Design review of an antibody Fv against the exodeoxyribonuclease 7 small subunit

The target is the exodeoxyribonuclease 7 small subunit from Myxococcia: MTAPDPALAPATDAAPRFEDLVGELEHIVAQLESGQLPLEKSLEAFERGMGLSKQAAAILDAAELKVEQLAGTATAPRTEPFDPR

The starting Fv, numbered sequentially along each chain, is: VH: QVQLVQSGAEVKKPGASVKVSCKASGYTSTGPSISWVRQAPGQGLEWMGVIYYGSLEMYAQKLQGRVTMTTDTSTSTAYMELRSLRSDDTAVYYCARLRRAAFDVWGQGTTVTVSS VL: DIQMTQSPSSLSASVGDRVTITCRASEDVSSWFSWYQQKPGKAPKLLIYAASTLYTGVPSRFSGSGSGTDFTLTISSLQPEDFATYYCQQSLALFTFGQGTKLEIK

Co-folded model of the target and the binder:
């Protein structure tokens, strides 16, 4: 298994940033709470909020994985259990 | 740098429809959420509606039923169609990127003139 | 609908003056609020979002304050390039612009 290729990192200006996803989610929640949306649009906005939450979580999971890989590189990683006997 | 480039000026007769495009450059995938804002000659800014990245559209109440906003994600292009045009729809039509609950990048504007 | 009322509708000021423009929302919009600048024949430009956060590249002489219903845009030392019309906007209940404030340089 090879380490992730840094050249494949997401493009900065074209890809959604975590902070932008969270910002849009916060705004959609505020609009939902305002009571100004018809029911059909409220359901669609809620579904979009769920999608934004999933995208934000995926970015966090990828960042966590990268931190674990760097920690393993800096210290002799022991990801497989071994018999202490 | 993100840029929004709009289609050219239109001259229409009352009762016709107009469809303005807004292409977002700098996107490699789907494109941004786009709001449409118009400005009649000598008047202020009027929000028309927003389309969140290909799936959710919300329109100003006075335009409900006459406006449709769509996207083509393969080209990162948003469209605004206004139907049943009247002379008071004469305006400059802007697209703008919605980000952080604000409109941070604007297109150059498209002049639509409605006259008999 | 939330109505946004700007004051004054127009004003004249001299280079170097401190200028204040106000905006009142008909309902509490928290900090879901922005200011824009528009010069004749040009698209608007974002100045301030989230009521008080300066947008990137905007000169520090611009500042915004307020929350809820009363908001203020301040230009601490007016420059010749600040001649423009300024718009406020709420973004809590869909989106609504104020009617604009035209700033003329004496």
């Amino acid at each position: 298994m090879t380490a992730p290729d840094p050249a494949l990192a997401p493009a900065t200006d074209a890809a959604p940033r975590f902070e932008d996803l969270v910002g849009e989610l916060e705004h959609i929640v505020a609009q939902l709470e305002s009571g100004q949306l018809p029911l059909e649009k409220s359901l669609e906005a809620f579904e979009r909020g769920m999608g934004l939450s999933k995208q934000a979580a995926a970015i966090l999971d990828a960042a966590e994985l990268k931190v674990e890989q760097l920690a393993g590189t800096a210290t002799a990683p022991r990801t497989e259990p071994f018999d202490p006997r | 740098q993100v840029q929004l480039v709009q289609s050219g000026a239109e001259v229409k007769k009352p009762g016709a429809s107009v469809k303005v495009s807004c292409k977002a450059s700098g996107y490699t995938s789907t494109g941004p959420s786009i709001s449409w804002v118009r400005q009649a000659p000598g008047q202020g800014l009027e929000w028309m509606g927003v389309i969140y990245y290909g799936s959710l559209e919300m329109y100003a109440q006075k335009l409900q039923g006459r406006v449709t906003m769509t996207t083509d994600t393969s080209t990162s292009t948003a469209y605004m169609e206004l139907r049943s045009l009247r002379s008071d729809d004469t305006a400059v039509y802007y697209c703008a990127r919605l980000r952080r609950a604000a409109f941070d990048v604007w297109g150059q504007g498209t002049t639509v003139t409605v006259s008999s | 609908d939330i109505q946004m009322t700007q004051s004054p509708s127009s004003l004249s000021a001299s280079v170097g003056d401190r200028v204040t423009i106000t905006c009142r929302a008909s309902e509490d919009v928290s900090s879901w609020f922005s200011w824009y600048q528009q010069k004749p024949g040009k698209a608007p430009k974002l100045l301030i979002y989230a009521a008080s956060t300066l947008y990137t590249g905007v000169p520090s002489r611009f500042s915004g304050s307020g929350s809820g219903t009363d908001f203020t845009l301040t230009i601490s030392s007016l420059q010749p390039e600040d001649f423009a019309t300024y718009y406020c906007q709420q973004s809590l209940a869909l989106f609504t612009f104020g009617q604009g404030t035209k700033l003329e340089i004496k």

All structures and outcomes here are computed, and none has been tested by experiment.

Trial 1 makes heavy S33R + heavy R100S in the starting design, the first parent. Heavy S33 grazes target E24 and R48, and heavy R100 forms a salt bridge with target D20. The variant comes out far behind in the prediction, with no reliable pose. Losing the charge pair may hurt, as may putting a bulky cation near target R48.

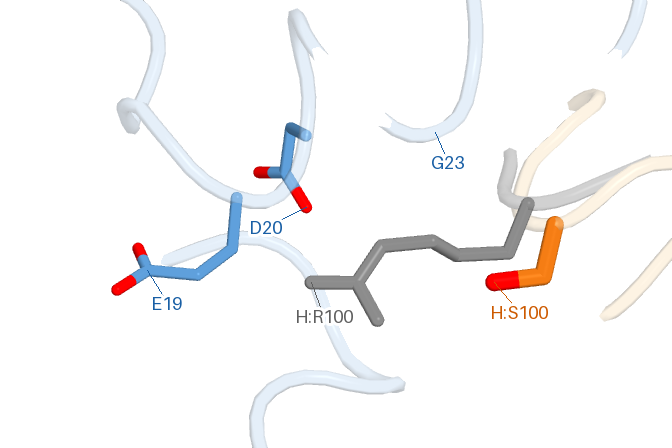
Heavy R100S beside target E19, D20 and G23, with the old side chain gray, the new one orange and target residues blue. Dashes in these pictures mark polar contacts in a single prediction; the text counts only contacts that most of the models share.

Trial 2 is heavy E57Q + heavy A101Y. Heavy E57 holds target K41 by a salt bridge and a backbone hydrogen bond, while heavy A101 rests against target H27. The prediction puts this pair behind the parent. Glutamine keeps only the backbone bond, and tyrosine still meets H27. Other contacts rearrange, with heavy Y52 losing its hydrogen bond to target Q31. Either the lost charge or the added bulk could be responsible.

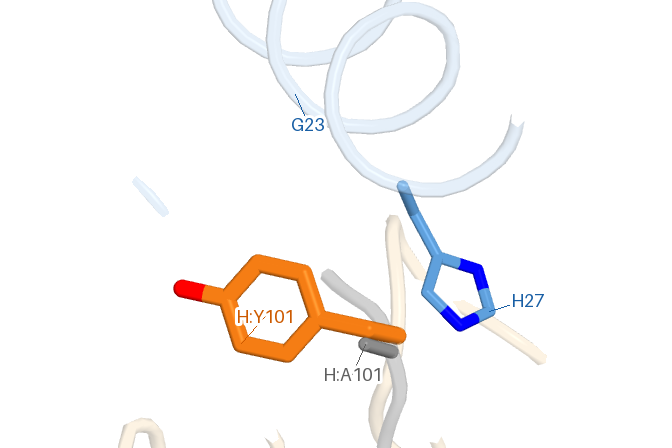
Heavy A101Y beside target G23 and H27.

Trial 3 tries heavy S55G + light L92Y. Heavy S55 brushes target E44 and R48, and light L92, in CDR-L3, lies against target A30 and S34. This variant comes out ahead and becomes the parent. The glycine makes no lasting contact, while the tyrosine keeps the leucine's packing and adds a backbone hydrogen bond to target Q31. Heavy Y52 trades its own bond to Q31 for packing against target I28. A better-seated CDR-L3 is plausible, though either mutation could contribute.

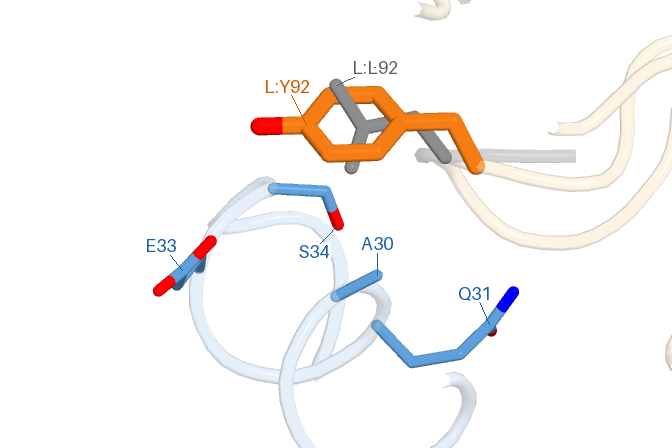
Light L92Y with target A30, Q31, E33 and S34.

Trial 4 combines heavy Y52V + light L94R. Heavy Y52, in CDR-H2, sits against target I28 and R48, and light L94 has a backbone hydrogen bond to target Q31. The result falls far behind, without a trustworthy pose. Valine probably cannot fill the ring's space, and arginine may fit poorly in place of leucine.

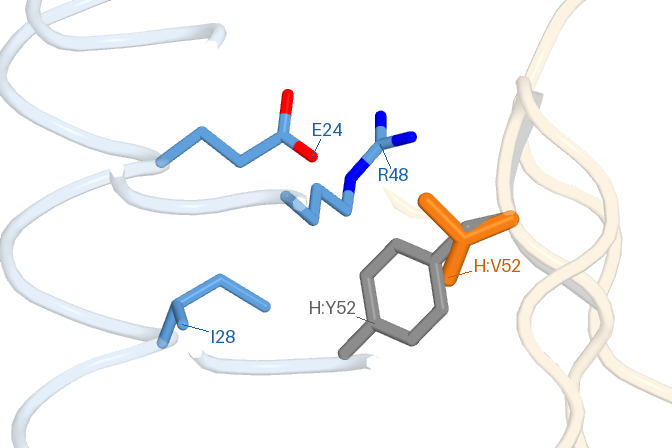
Heavy Y52V laid onto the parent's pose, with target E24, I28 and R48.

Trial 5 makes heavy G55Q + light S91K. Heavy G55 has no stable partner, while light S91 makes backbone hydrogen bonds to target H27 and Q31. The variant lands behind the parent. Lysine keeps both bonds and glutamine gains no steady contact, so the contacts do not explain the loss.

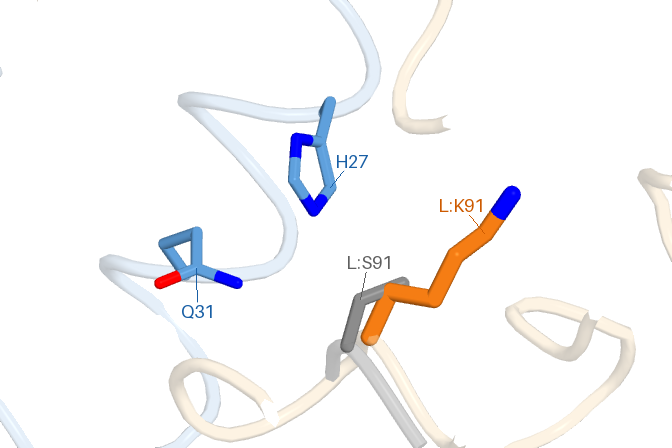
Light S91K beside target H27 and Q31.

Trial 6 is heavy G55S + light Y92R. The glycine is free of lasting contacts, and the tyrosine meets target A30, S34 and, through a backbone bond, Q31. The prediction has them about level with the parent, which stays. Serine finds no steady partner, and arginine loses the packing but keeps the bond. This variant differs from the start only by light L92R, which suggests that replacing that leucine matters more than having glycine at heavy 55.

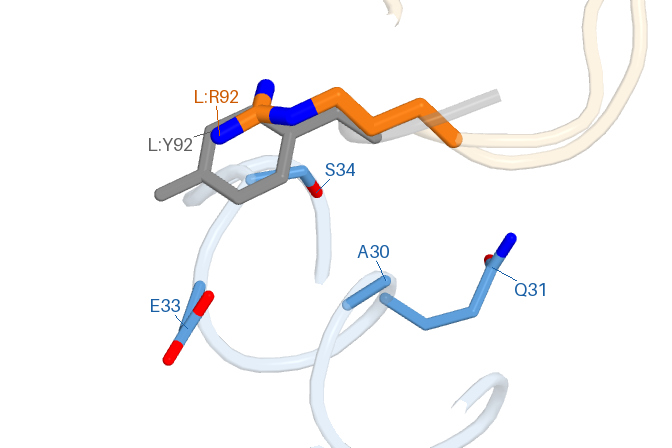
Light Y92R with target A30, Q31, E33 and S34.

Trial 7 brings light Y92N + light L94T. Both old residues make backbone hydrogen bonds to target Q31, and the tyrosine also covers target A30 and S34. The pair finishes far behind, and no dependable pose emerges. Since arginine is tolerated at light 92, suspicion leans toward the lost leucine, although asparagine could also alter the loop's shape.

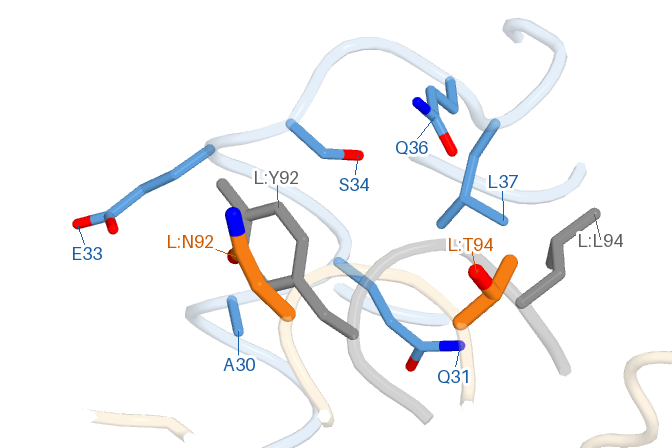
Light Y92N + light L94T with target A30, Q31, E33, S34, Q36 and L37.

Trial 8 tries heavy S33T + heavy E57Y. Heavy S33 just reaches target R48, and heavy E57 has its salt bridge and backbone bond to target K41. The variant comes out roughly even and is not kept. Threonine skims target E24 and R48, tyrosine lies along K41 with the backbone bond intact, and heavy L98 gains contact with target H27. The salt bridge therefore looks replaceable, perhaps because a ring can use lysine's hydrocarbon stem instead.

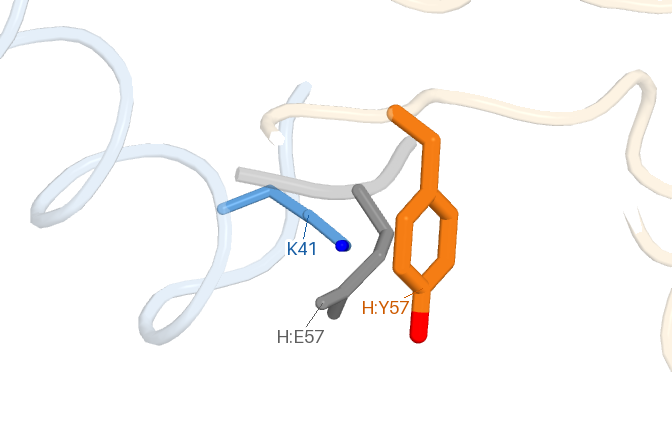
Heavy E57Y beside target K41.

Trial 9 makes heavy A101L + light W32R. Both old residues touch target H27, and the CDR-L1 tryptophan also spans target E26 and A30. The prediction places the variant far behind and cannot settle on a pose. Arginine might seem a match for E26, but it gives up a broad aromatic face, and leucine may crowd the same patch.

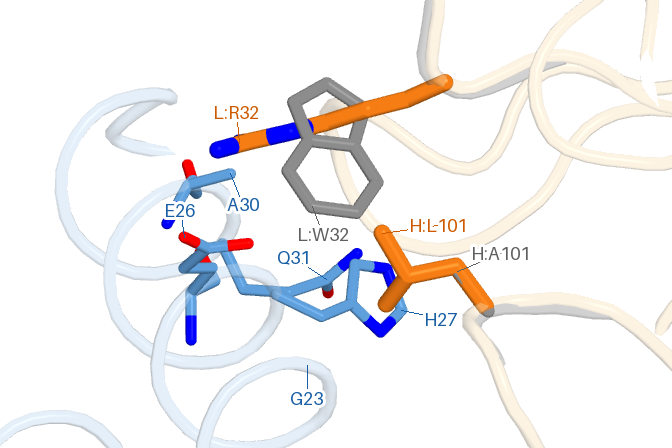
Light W32R + heavy A101L laid onto the parent's pose, with target G23, E26, H27, A30 and Q31.

Trial 10 is heavy G31S + light A93G. Heavy G31 has no consistent target contact, and light A93 leans on target Q36. This pair moves ahead, and both mutations are carried forward. The serine remains unengaged and the new glycine only grazes target Q31, S34 and Q36, but light I2 now packs against Q36. Removing the methyl group may let this target loop settle against the light chain's N-terminus, though neither mutation is tested alone.

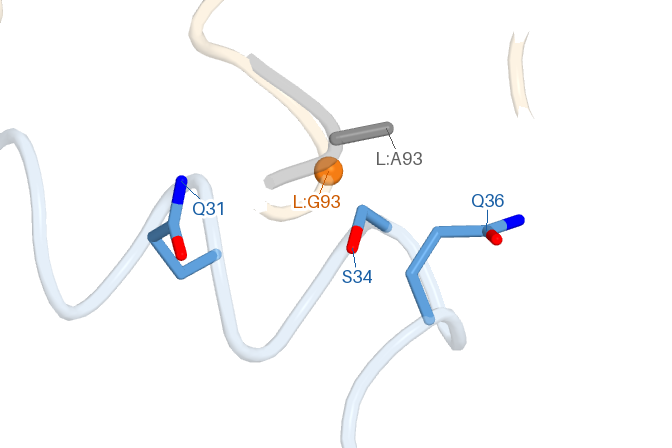
Light A93G with target Q31, S34 and Q36.

Trial 11 combines heavy Y52V + heavy A101L. The tyrosine contacts target I28 and R48, and the alanine contacts target H27. The variant trails far behind, with no credible pose. Both mutations have already appeared in heavy losses with other partners, so a gap at heavy 52, crowding at heavy 101 or both remain possible.

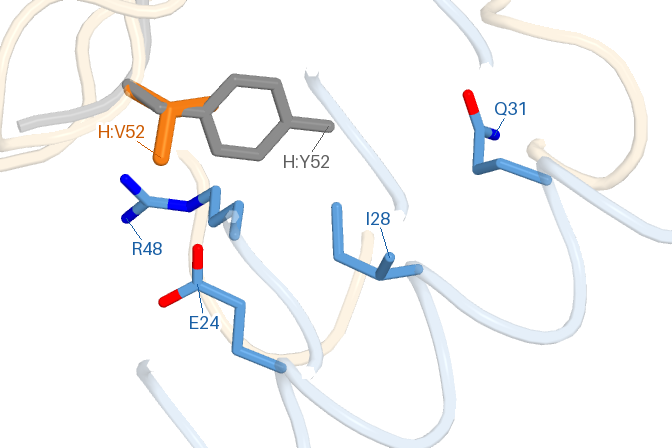
Heavy Y52V laid onto the parent's pose, with target E24, I28, Q31 and R48.

Trial 12 makes heavy Y52T + heavy Y53H. Heavy Y52 lies against target I28 and R48, and heavy Y53 has a backbone hydrogen bond to that arginine. The pair comes out far behind. The pose shifts, leaving threonine in faint contact with R48 and histidine just reaching target E24 and R48. Heavy L56 loses its packing with R48, and light I2 with target Q36. The two smaller side chains probably fail to brace CDR-H2 against the helices.

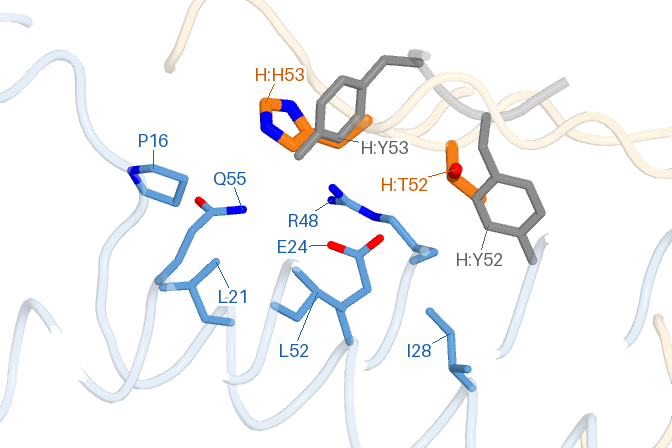
Heavy Y52T + heavy Y53H with target P16, L21, E24, I28, R48, L52 and Q55.

Trial 13 tries heavy Y52D + light L94S. The tyrosine again starts on target I28 and R48, while the leucine packs against target L37 and has its backbone bond to target Q31. In the prediction the variant drops far behind. Aspartate forms a salt bridge with R48 but leaves I28, and serine merely brushes target Q36. Heavy M58 also loses L37, and the backbone bonds from heavy Y53 to R48 and light S91 to Q31 disappear. One new charge pair apparently cannot repay so much lost packing and hydrogen bonding.

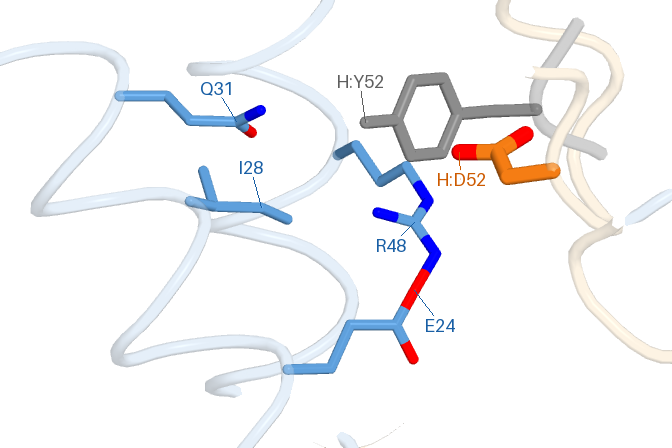
Heavy Y52D with target E24, I28, Q31 and R48.

Trial 14 is heavy G54A + light S91T. Heavy G54 lightly touches target R48, and light S91 has backbone bonds to target H27 and Q31. The variant comes out ahead and takes over as parent. Threonine keeps both bonds, while alanine packs against target L52 and makes backbone hydrogen bonds to target E24 and R48. Heavy Y52 gives up packing with R48, and heavy Y53 its bond to it. In exchange, heavy Y52 packs against E24 and hydrogen bonds to H27, and heavy S33 bonds to E24. The new contacts suggest a closer fit of CDR-H2, but threonine may share the credit.

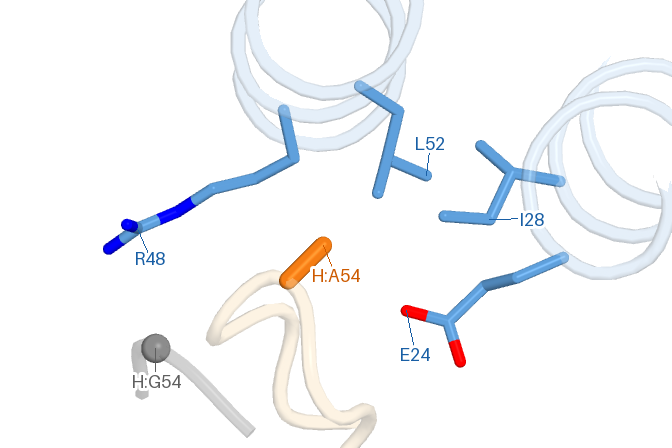
Heavy G54A, with the old binder laid onto the new pose, beside target E24, I28, R48 and L52.

Trial 15 makes heavy P32Y + light W32Y. The proline has no regular target partner, and the tryptophan covers target E26, H27 and A30. The outcome is about level, so the parent stays. The heavy tyrosine finds no steady contact, although heavy S31 gains one with target P16. The light tyrosine loses E26 but keeps H27 and A30, suggesting that a smaller aromatic ring can serve here.

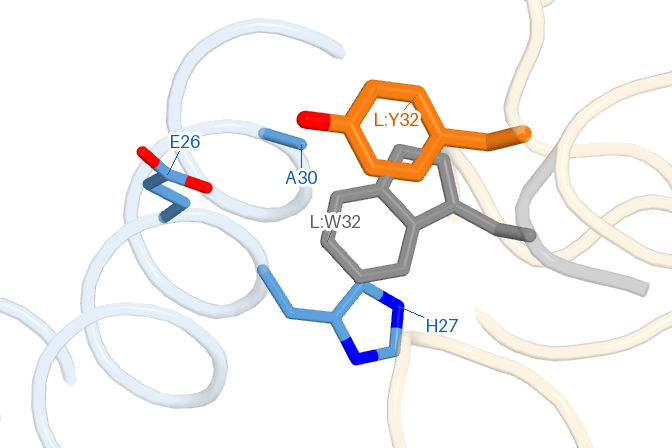
Light W32Y with target E26, H27 and A30.

The best design overall comes from trial 14 and carries heavy G31S + G54A + S55G and light S91T + L92Y + A93G. It comes out far ahead of the start in the prediction, with a confidently modelled interface.

Its sequence is: VH: QVQLVQSGAEVKKPGASVKVSCKASGYTSTSPSISWVRQAPGQGLEWMGVIYYAGLEMYAQKLQGRVTMTTDTSTSTAYMELRSLRSDDTAVYYCARLRRAAFDVWGQGTTVTVSS VL: DIQMTQSPSSLSASVGDRVTITCRASEDVSSWFSWYQQKPGKAPKLLIYAASTLYTGVPSRFSGSGSGTDFTLTISSLQPEDFATYYCQQTYGLFTFGQGTKLEIK

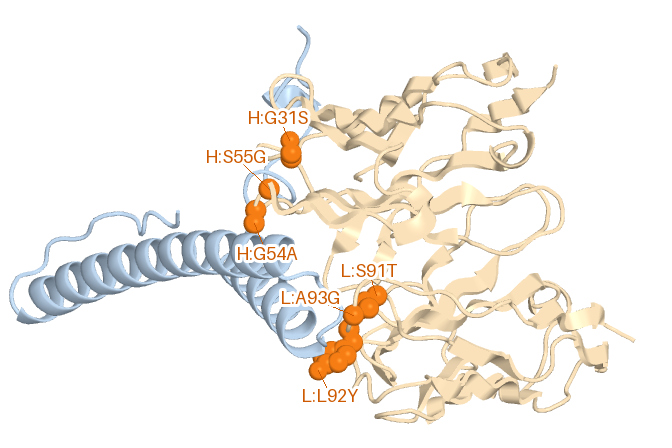
The final complex, with the target pale blue, the binder pale orange and side chains that differ from the start as orange spheres.

The predictions favor a binder that lays aromatic and aliphatic side chains across this target's helices. In CDR-H2, heavy Y52 covers target E24, H27 and I28, heavy Y53 reaches target P16, L21, L52 and Q55, and heavy L56 spans target I28, E44, A45 and R48, with small residues at heavy 54 and 55 between them. Target H27 is surrounded by heavy L98 and A101 and light W32 and F95, and the predictions favor keeping heavy 101 small and light 32 aromatic. In CDR-L3, they favor threonine at light 91 and leucine at light 94, both with backbone bonds to target Q31, along with tyrosine or arginine at light 92 and glycine at light 93. Heavy R99 supplies a positive charge for target D20, while heavy 57 accepts glutamate or tyrosine beside target K41.

Because the mutations come in pairs, the warnings are provisional. The predictions argue most against shrinking heavy Y52, putting a polar or charged residue at light 94 and enlarging heavy A101. They also counsel caution over removing heavy R100, or introducing a long cation at heavy 33, light 32 or light 91.